# Side-chain swaps in a minibinder against a pyridoxamine 5'-phosphate oxidase domain protein

The target was a pyridoxamine 5'-phosphate oxidase N-terminal domain-containing protein from Gammaproteobacteria.

Target sequence: MIKITGEQDEYLRNHKWAALATGRKDGSPQLSQIAYAWNGNDFAISVKSYTAKWRNALRQPKVALLIHEDRRQLVIYGTVRCIDSDPARAELTRRVHEAFFDDLKIEINDEFVSLLERDKRTIFLITPYKVLDEGFKVVQE

Starting minibinder: DDDDDDDEEEEGAGSSAFISAIIKKLRKRQKKLPEDQREGFQEVLDHLEKNHESMDFESRAKFFREMAKISKNNFAIIDVLLNFIS

Co-folded model of the target and the binder:
Amino acid sequence: MIKITGEQDEYLRNHKWAALATGRKDGSPQLSQIAYAWNGNDFAISVKSYTAKWRNALRQPKVALLIHEDRRQLVIYGTVRCIDSDPARAELTRRVHEAFFDDLKIEINDEFVSLLERDKRTIFLITPYKVLDEGFKVVQE
Amino acid sequence: DDDDDDDEEEEGAGSSAFISAIIKKLRKRQKKLPEDQREGFQEVLDHLEKNHESMDFESRAKFFREMAKISKNNFAIIDVLLNFIS
């Protein structure tokens, strides 16, 4: 488990969007903008199983995230765990949406699970193995 | 026969066309809200529809959060909002 600084952790907690890079079969990149939930250890991202990003990560799970604002950015290299079964799928989908919509409270019940199936919703759980930052000031002295 | 197709999310969360589609769904679903929630919900939705193209993602998201709050997390509304960020 890599260590991130308190400043990096705060930055992740105060942002909601990232650019996600996955690897296509031929090695070319695929990019998409996604919303994430960061819990201090991993990123949860809601993904639909018919998308290229889902299939790319199933085949090859090394991915990258870019979280950028003004002069600051974090680049996160991570490994994806693809989750398409409950209860983890439902709980992590709730986590992503409740993190994005501050006042939202989702009850996990049969109706909610049915929507996940209908919409073909799945989860990327991304564990970082390398973090690079830019524009984060290192205090000397 | 591996599938290398382009992502079905080419419009992406937050694109103007995607936001317009979400707004259209929300207008249909507001009819299922209790009457005392509809006026407030409609006011927020009208503002978003008029202005969303001049807003950044976070500004648009604030309006979606307000609509969830007004509807007291009504499931017909949450159902549509799940598509906003995925």

All structures and effects on binding were predicted by computer, not measured.

## The aromatic patch and its rim

Round 1 changed the binder's aspartate 5 to asparagine, glutamate 9 to aspartate and arginine 65 to tyrosine, a combination disfavored by the calculation. Tyr65 hydrogen-bonded to target Asp102 and Asp103 but lost arginine's bond to the target's Phe100 backbone, while Asp9 let go of target Thr51. No single swap could be blamed.

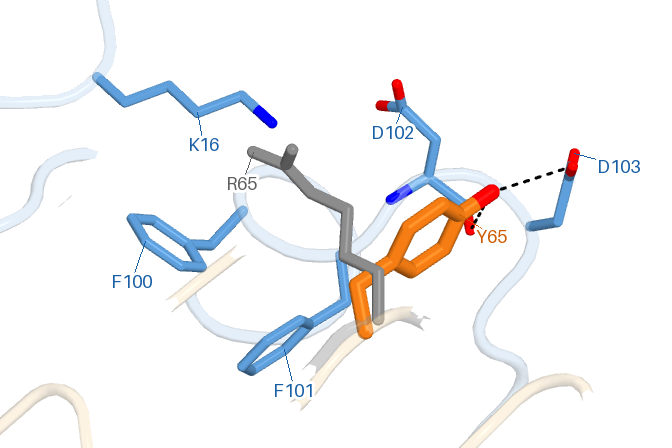
Arginine 65 (gray) to tyrosine (orange), with target Lys16 and Phe100 through Asp103 in blue. These views use one predicted model apiece and draw its polar contacts as dashes; the text follows the consensus of the predictions, so the two can differ.

Round 2, isoleucine 85 to asparagine, was predicted to diminish binding sharply. Ile85 had nestled against target Ala35, His97, Phe100 and Phe101, and the variant could not be placed reliably. This largely aromatic patch probably offered a polar amide little compensation for shedding water.

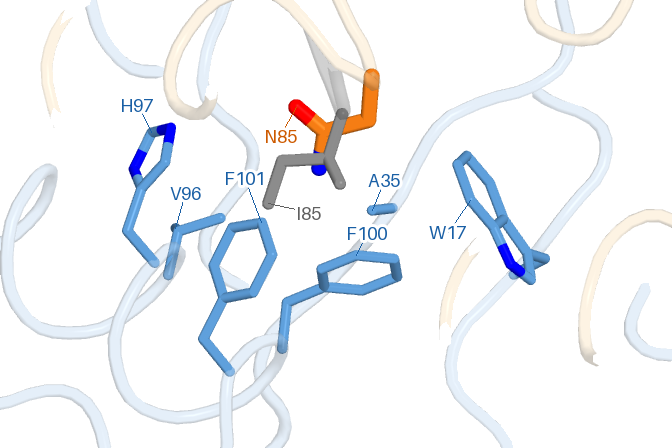
Isoleucine 85 to asparagine, with target Ala35, His97, Phe100 and Phe101.

Round 3 combined arginine 65 to glutamate, aspartate 79 to glutamate and leucine 82 to arginine, and the calculation strongly disfavored it. No dependable complex emerged. Leu82 had touched target His97 and Arg121, so an arginine there may have been repelled, although that swap was not isolated.

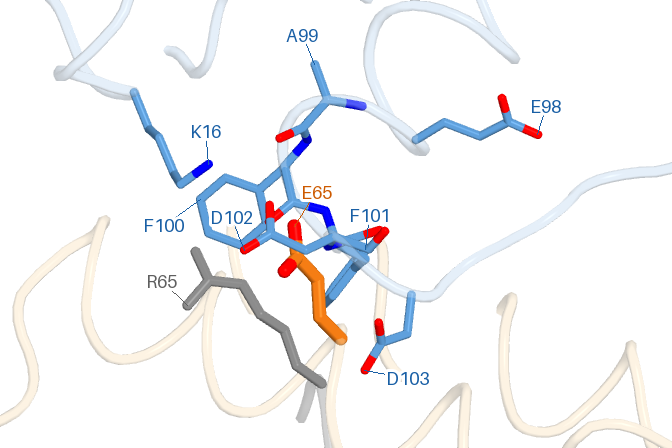
Arginine 65 to glutamate, laid onto the earlier pose, near target Lys16, Phe100 and Asp102.

In round 4, arginine 65 to glutamine was predicted to boost binding and gave the new working design. Glutamine kept the hydrogen bond to the target's Phe100 backbone and the contact with Phe101. Being neutral, it also removed a positive charge from beside target Lys16, the likely source of the gain.

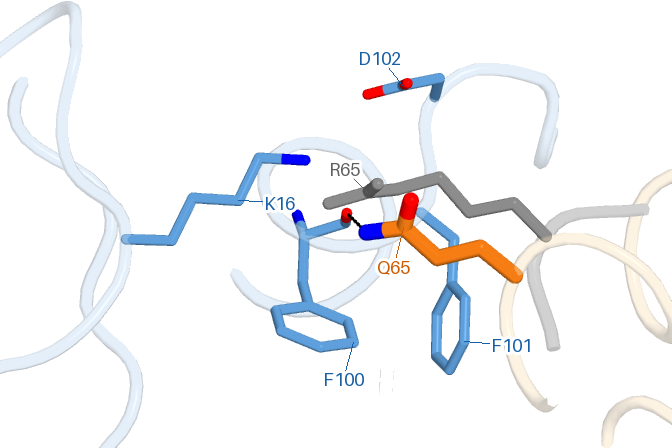
Arginine 65 to glutamine, with target Lys16, Phe100 and Phe101.

## The binder's fourth helix

Aspartate 79 to serine, in round 5, was favored by the calculation and carried forward. Aspartate had formed a salt bridge with target Arg118 but sat close to the target's negative Asp119. In a shifted pose, serine hydrogen-bonded to Asp119 and still touched target Leu115. Relieving the repulsion apparently outweighed losing the bridge.

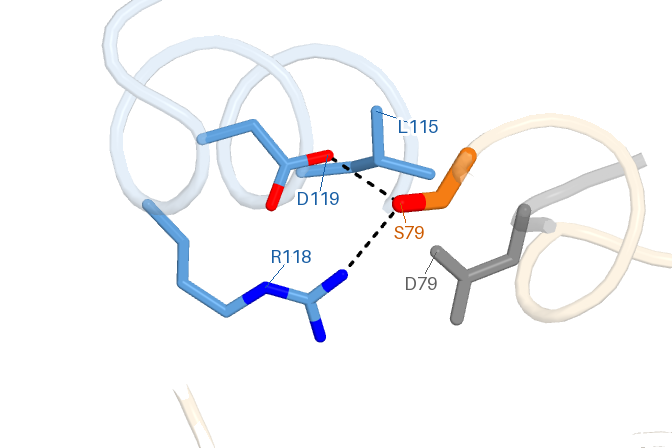
Aspartate 79 to serine, with target Leu115, Arg118 and Asp119.

Round 6 changed isoleucine 78 to histidine, leucine 81 to isoleucine, leucine 82 to glutamine and phenylalanine 84 to glutamine, and was predicted to diminish binding greatly. The original side chains had covered target Trp17, His97, Phe100 and Phe101. The variant found no convincing fit, perhaps because so much hydrophobic surface went at once.

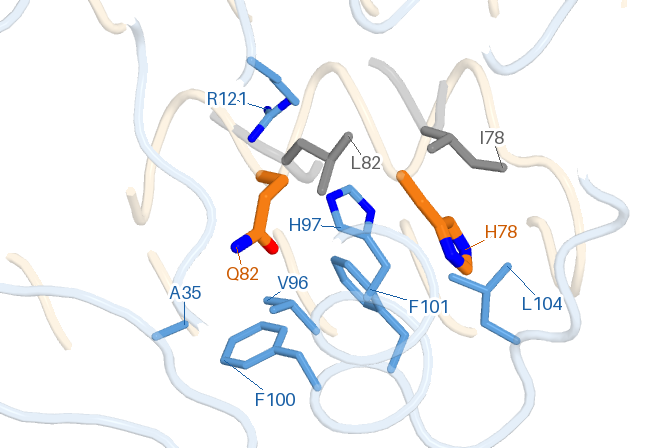
Leucine 82 to glutamine and isoleucine 78 to histidine, with target His97, Phe101 and Arg121.

Round 7 tried serine 79 to tyrosine, which the calculation strongly disfavored. The ring lay against target Leu115 and Asp119 without serine's hydrogen bond, and binder Phe57 lost contact with target Gln33. The site seemed to suit a small side chain.

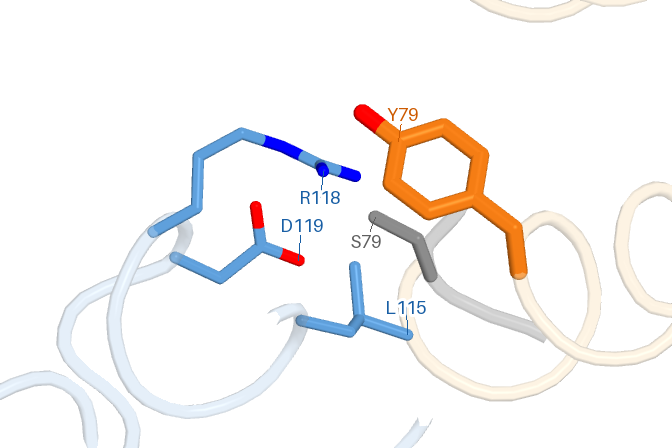
Serine 79 to tyrosine, with target Leu115, Arg118 and Asp119.

## Flanking loops and the central pocket

Alanine 13 to threonine, in round 8, left predicted binding essentially unchanged and was not kept. This binder loop residue traded contact with target Trp17 for a graze of Gln33, suggesting that it contributed little.

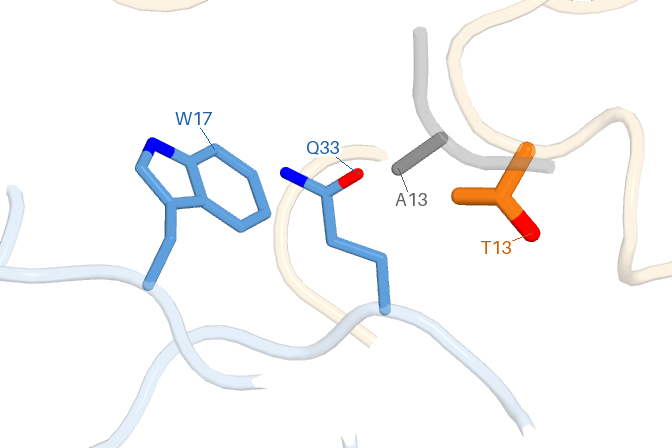
Alanine 13 to threonine, with target Trp17 and Gln33.

In round 9, lysine 72 to methionine was predicted to diminish binding severely. Lysine had only brushed target Leu104, and methionine scarcely reached target Lys105. Neighboring binder Asn73 lost its hydrogen bond to the Lys105 backbone, but position 72's own contacts did not explain so large an effect.

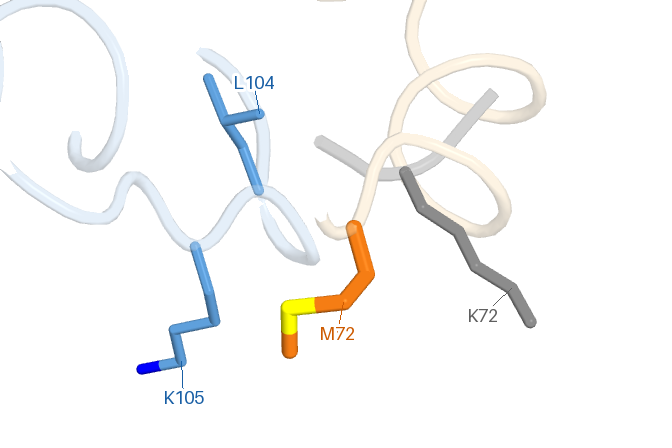
Lysine 72 to methionine, with target Leu104 and Lys105.

Round 10 brought together aspartate 5 to glutamine, alanine 68 to methionine, isoleucine 78 to histidine and isoleucine 85 to tyrosine. The calculation strongly disfavored the set and left its placement uncertain. Tyr85 may have overfilled the pocket lined by target Ala35, Val96, Phe100 and Phe101, though the other swaps could also have been responsible.

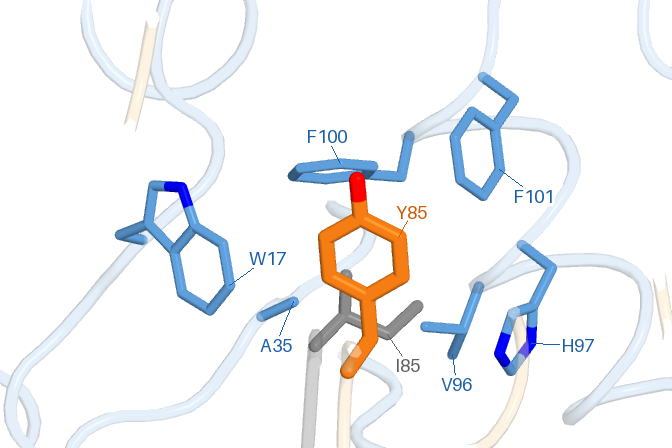
Isoleucine 85 to tyrosine, with target Ala35, Val96, Phe100 and Phe101.

Round 11 paired phenylalanine 64 to methionine with isoleucine 85 to leucine and was predicted to diminish binding. Met64 settled against target Phe101 and Leu85 stayed in the pocket, but the pose moved and position 85 lost its backbone hydrogen bond to target Ala35. The swaps' effects could not be separated.

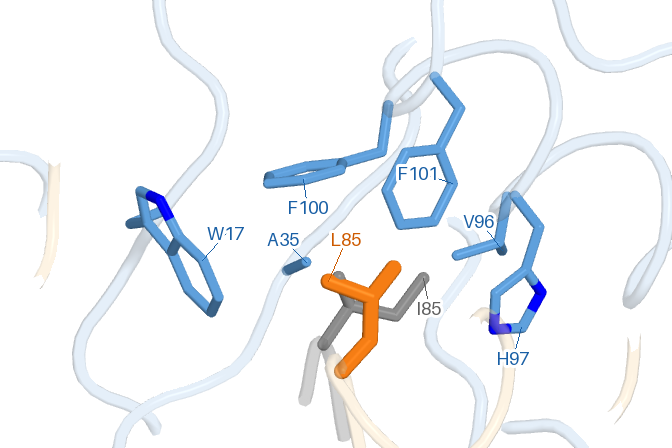
Isoleucine 85 to leucine, with target Trp17, Ala35, Phe100 and Phe101.

## The polar edge around target Asp119 and Arg121

Round 12 changed isoleucine 78 to tyrosine, leucine 82 to glutamine and serine 86 to glycine. Favored by the calculation, this became the working design. In a shifted pose, Tyr78 added a hydrogen bond to target His97, which isoleucine had merely leaned on, and spread across target Phe101, Leu104 and Leu115. Gln82 hydrogen-bonded to target Asp119 and Arg121, as leucine's side chain could not, while Gly86 held Arg121 through its backbone. The added polar pairing plausibly helped, but the credit belonged to the set.

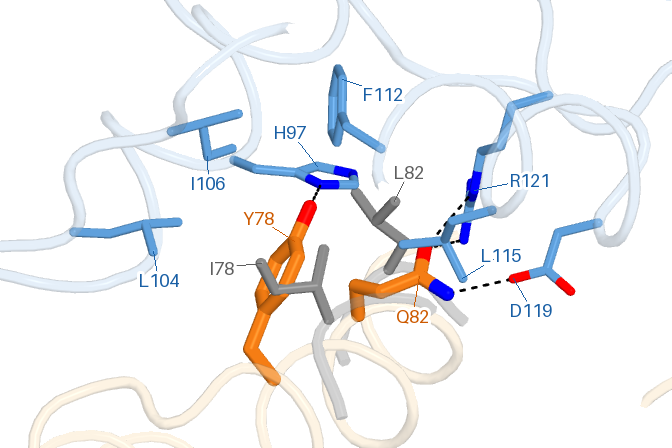
Leucine 82 to glutamine and isoleucine 78 to tyrosine, with target His97, Leu115, Asp119 and Arg121.

Alanine 61 to glycine and asparagine 83 to lysine, in round 13, were together predicted to boost binding and were kept. Position 61 gave up contact with target Trp17. Position 83 exchanged a hydrogen bond to target Lys48 for a salt bridge with target Asp119, which may have outweighed repulsion from the adjacent Arg118.

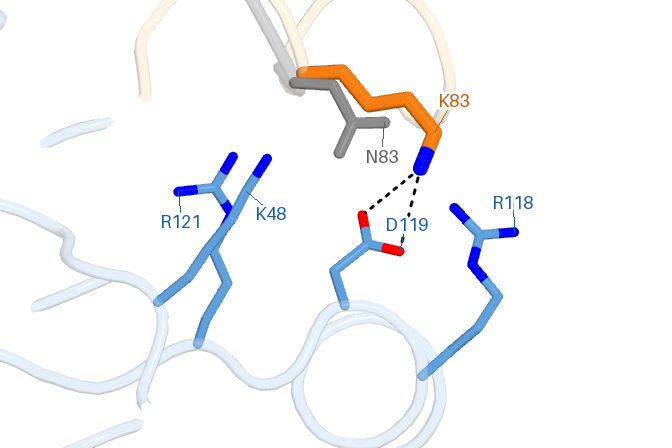
Asparagine 83 to lysine, with target Lys48, Arg118, Asp119 and Arg121.

Round 14, glutamate 10 to aspartate, made no appreciable difference to the calculation and was set aside. Glutamate had only skimmed the target around Tyr50 and Thr51, so the shorter acid probably had little to lose.

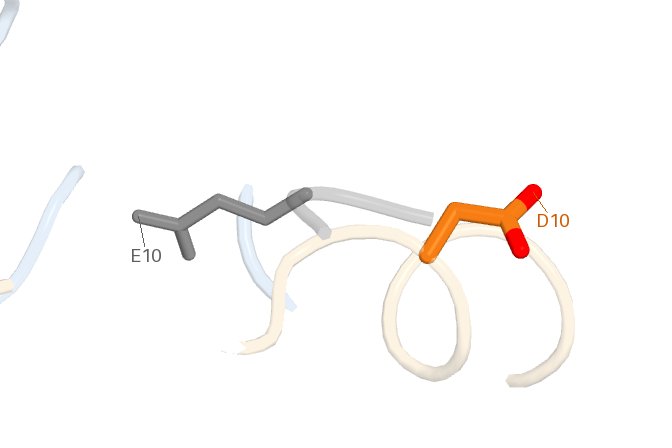
Glutamate 10 to aspartate, with the old binder laid onto the new pose and no target residue close enough to draw.

Round 15 changed glutamine 82 to isoleucine and isoleucine 85 to leucine; predicted binding held about level, and the working design stood. Ile82 replaced side-chain hydrogen bonds with packing against target Arg121, while Leu85 reached target Ala35 and Phe101. Extra packing may have offset the lost bonds.

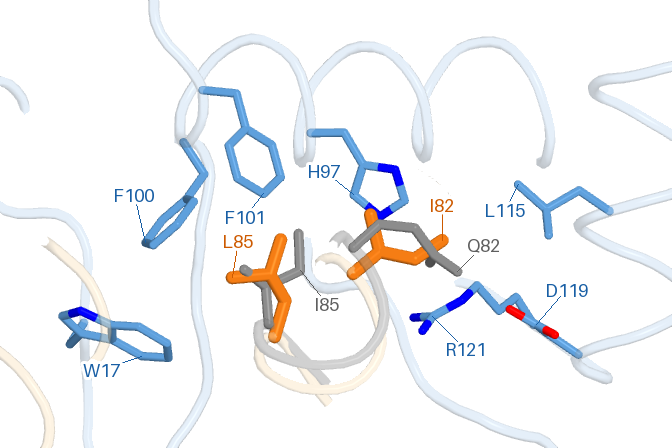
Glutamine 82 to isoleucine and isoleucine 85 to leucine, with target Trp17, His97, Phe101 and Arg121.

Round 16 combined aspartate 1 to serine, asparagine 73 to glycine and glutamine 82 to leucine, and was disfavored by the calculation. Leu82 lacked glutamine's side-chain bonds to target Asp119 and Arg121 and its contact with Leu115. Gly73 largely withdrew from target Leu104, and Ser1 lost a faint contact with target Lys25. Any of these losses could have contributed.

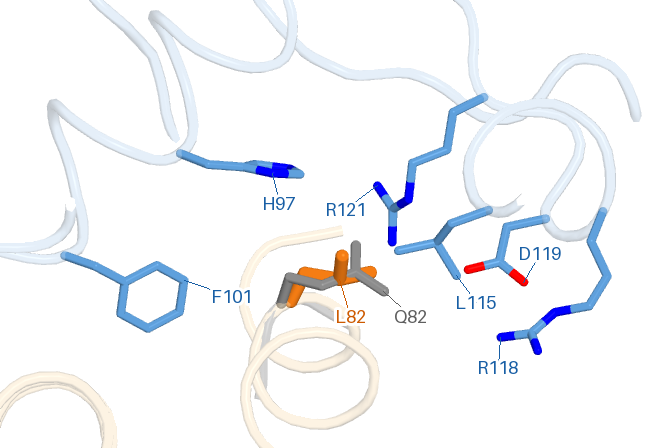
Glutamine 82 to leucine, with target His97, Leu115, Asp119 and Arg121.

## The target's Trp17 face and the periphery

Round 17 changed lysine 31 to proline, serine 54 to lysine, phenylalanine 57 to leucine and isoleucine 85 to leucine. The set was predicted to boost binding and was carried forward. Positions 31 and 54 made no lasting target contact, Leu57 preserved phenylalanine's contacts with target Trp17 and Gln33, and Leu85 added target Phe101. Because Leu85 had also appeared in disfavored and neutral variants, the source of the gain remained unclear.

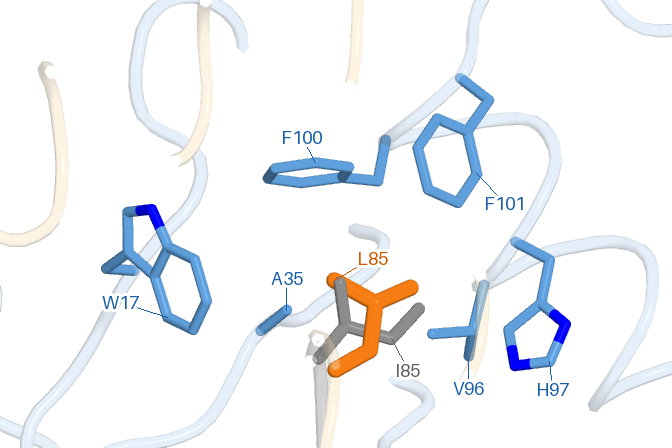
Isoleucine 85 to leucine, with target Trp17, His97, Phe100 and Phe101.

In round 18, glutamate 8 to lysine, glutamate 10 to aspartate and alanine 21 to methionine were strongly disfavored by the calculation as a group. No reliable complex resulted. The earlier contacts offered no explanation, since only Glu8 had even grazed the target, at Ala52.

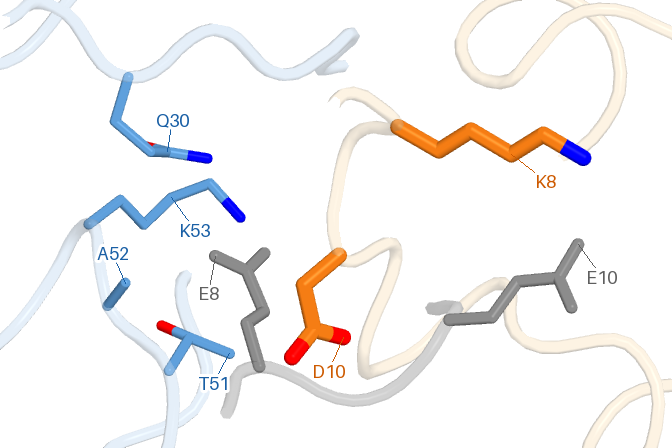
Glutamate 10 to aspartate and glutamate 8 to lysine, laid onto the earlier pose, near target Thr51, Ala52 and Lys53.

Lysine 72 to leucine, in round 19, was predicted to diminish binding drastically. The binder could no longer be positioned with confidence, although lysine had hardly reached target Leu104. Together with the methionine result, this suggested that the loop position tolerated hydrophobic replacements poorly.

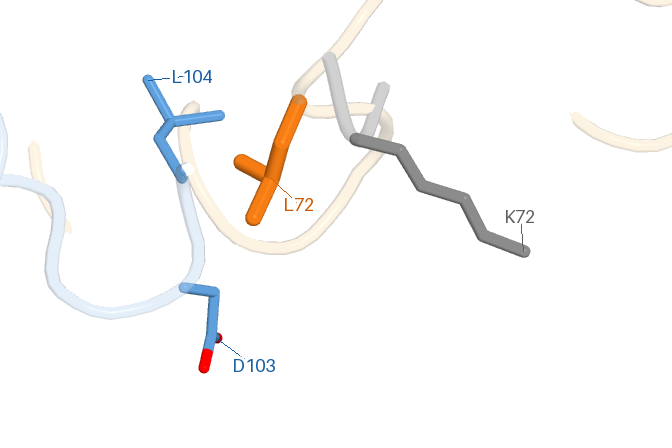
Lysine 72 to leucine, laid onto the earlier pose, near target Asp103 and Leu104.

## The whole interface

The working design from round 17 was the best overall, strongly favored over the start and with a confidently predicted interface.

Final sequence: DDDDDDDEEEEGAGSSAFISAIIKKLRKRQPKLPEDQREGFQEVLDHLEKNHEKMDLESRGKFFQEMAKISKNNFAIYSVLQKFLG

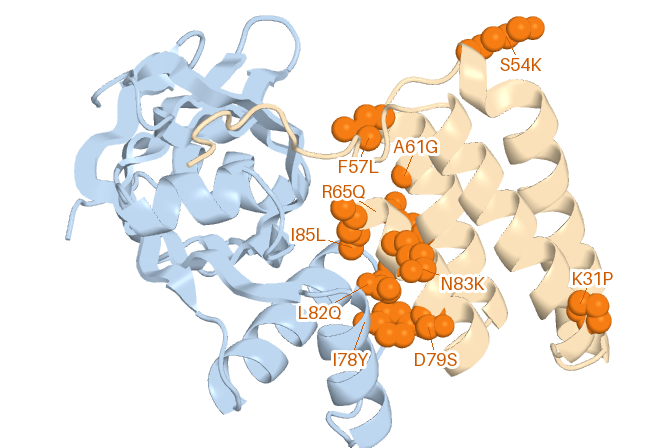
The final complex, with the target pale blue, the binder pale orange and side chains that differ from the start as orange spheres.

The predictions favored a hydrophobic center, with binder Leu57, Leu81, Phe84 and leucine or isoleucine at 85 covering target Trp17, Phe100 and Phe101. Beside it, the favored combinations placed a tyrosine at 78 to pack and hydrogen-bond with target His97, a glutamine at 82 to reach target Asp119 and Arg121, and a lysine at 83 to pair with Asp119. Isoleucine at 82 was tolerated alongside Leu85. Single swaps supported a neutral amide at binder position 65 and a small hydroxyl side chain at 79, each removing a like-charge pairing.

The predictions argued against a polar amide at binder position 85, a bulky ring at 79 and hydrophobic replacements for Lys72. Less certainly, they also argued against tyrosine at 85 and making several hydrophobic positions of the fourth helix polar at once.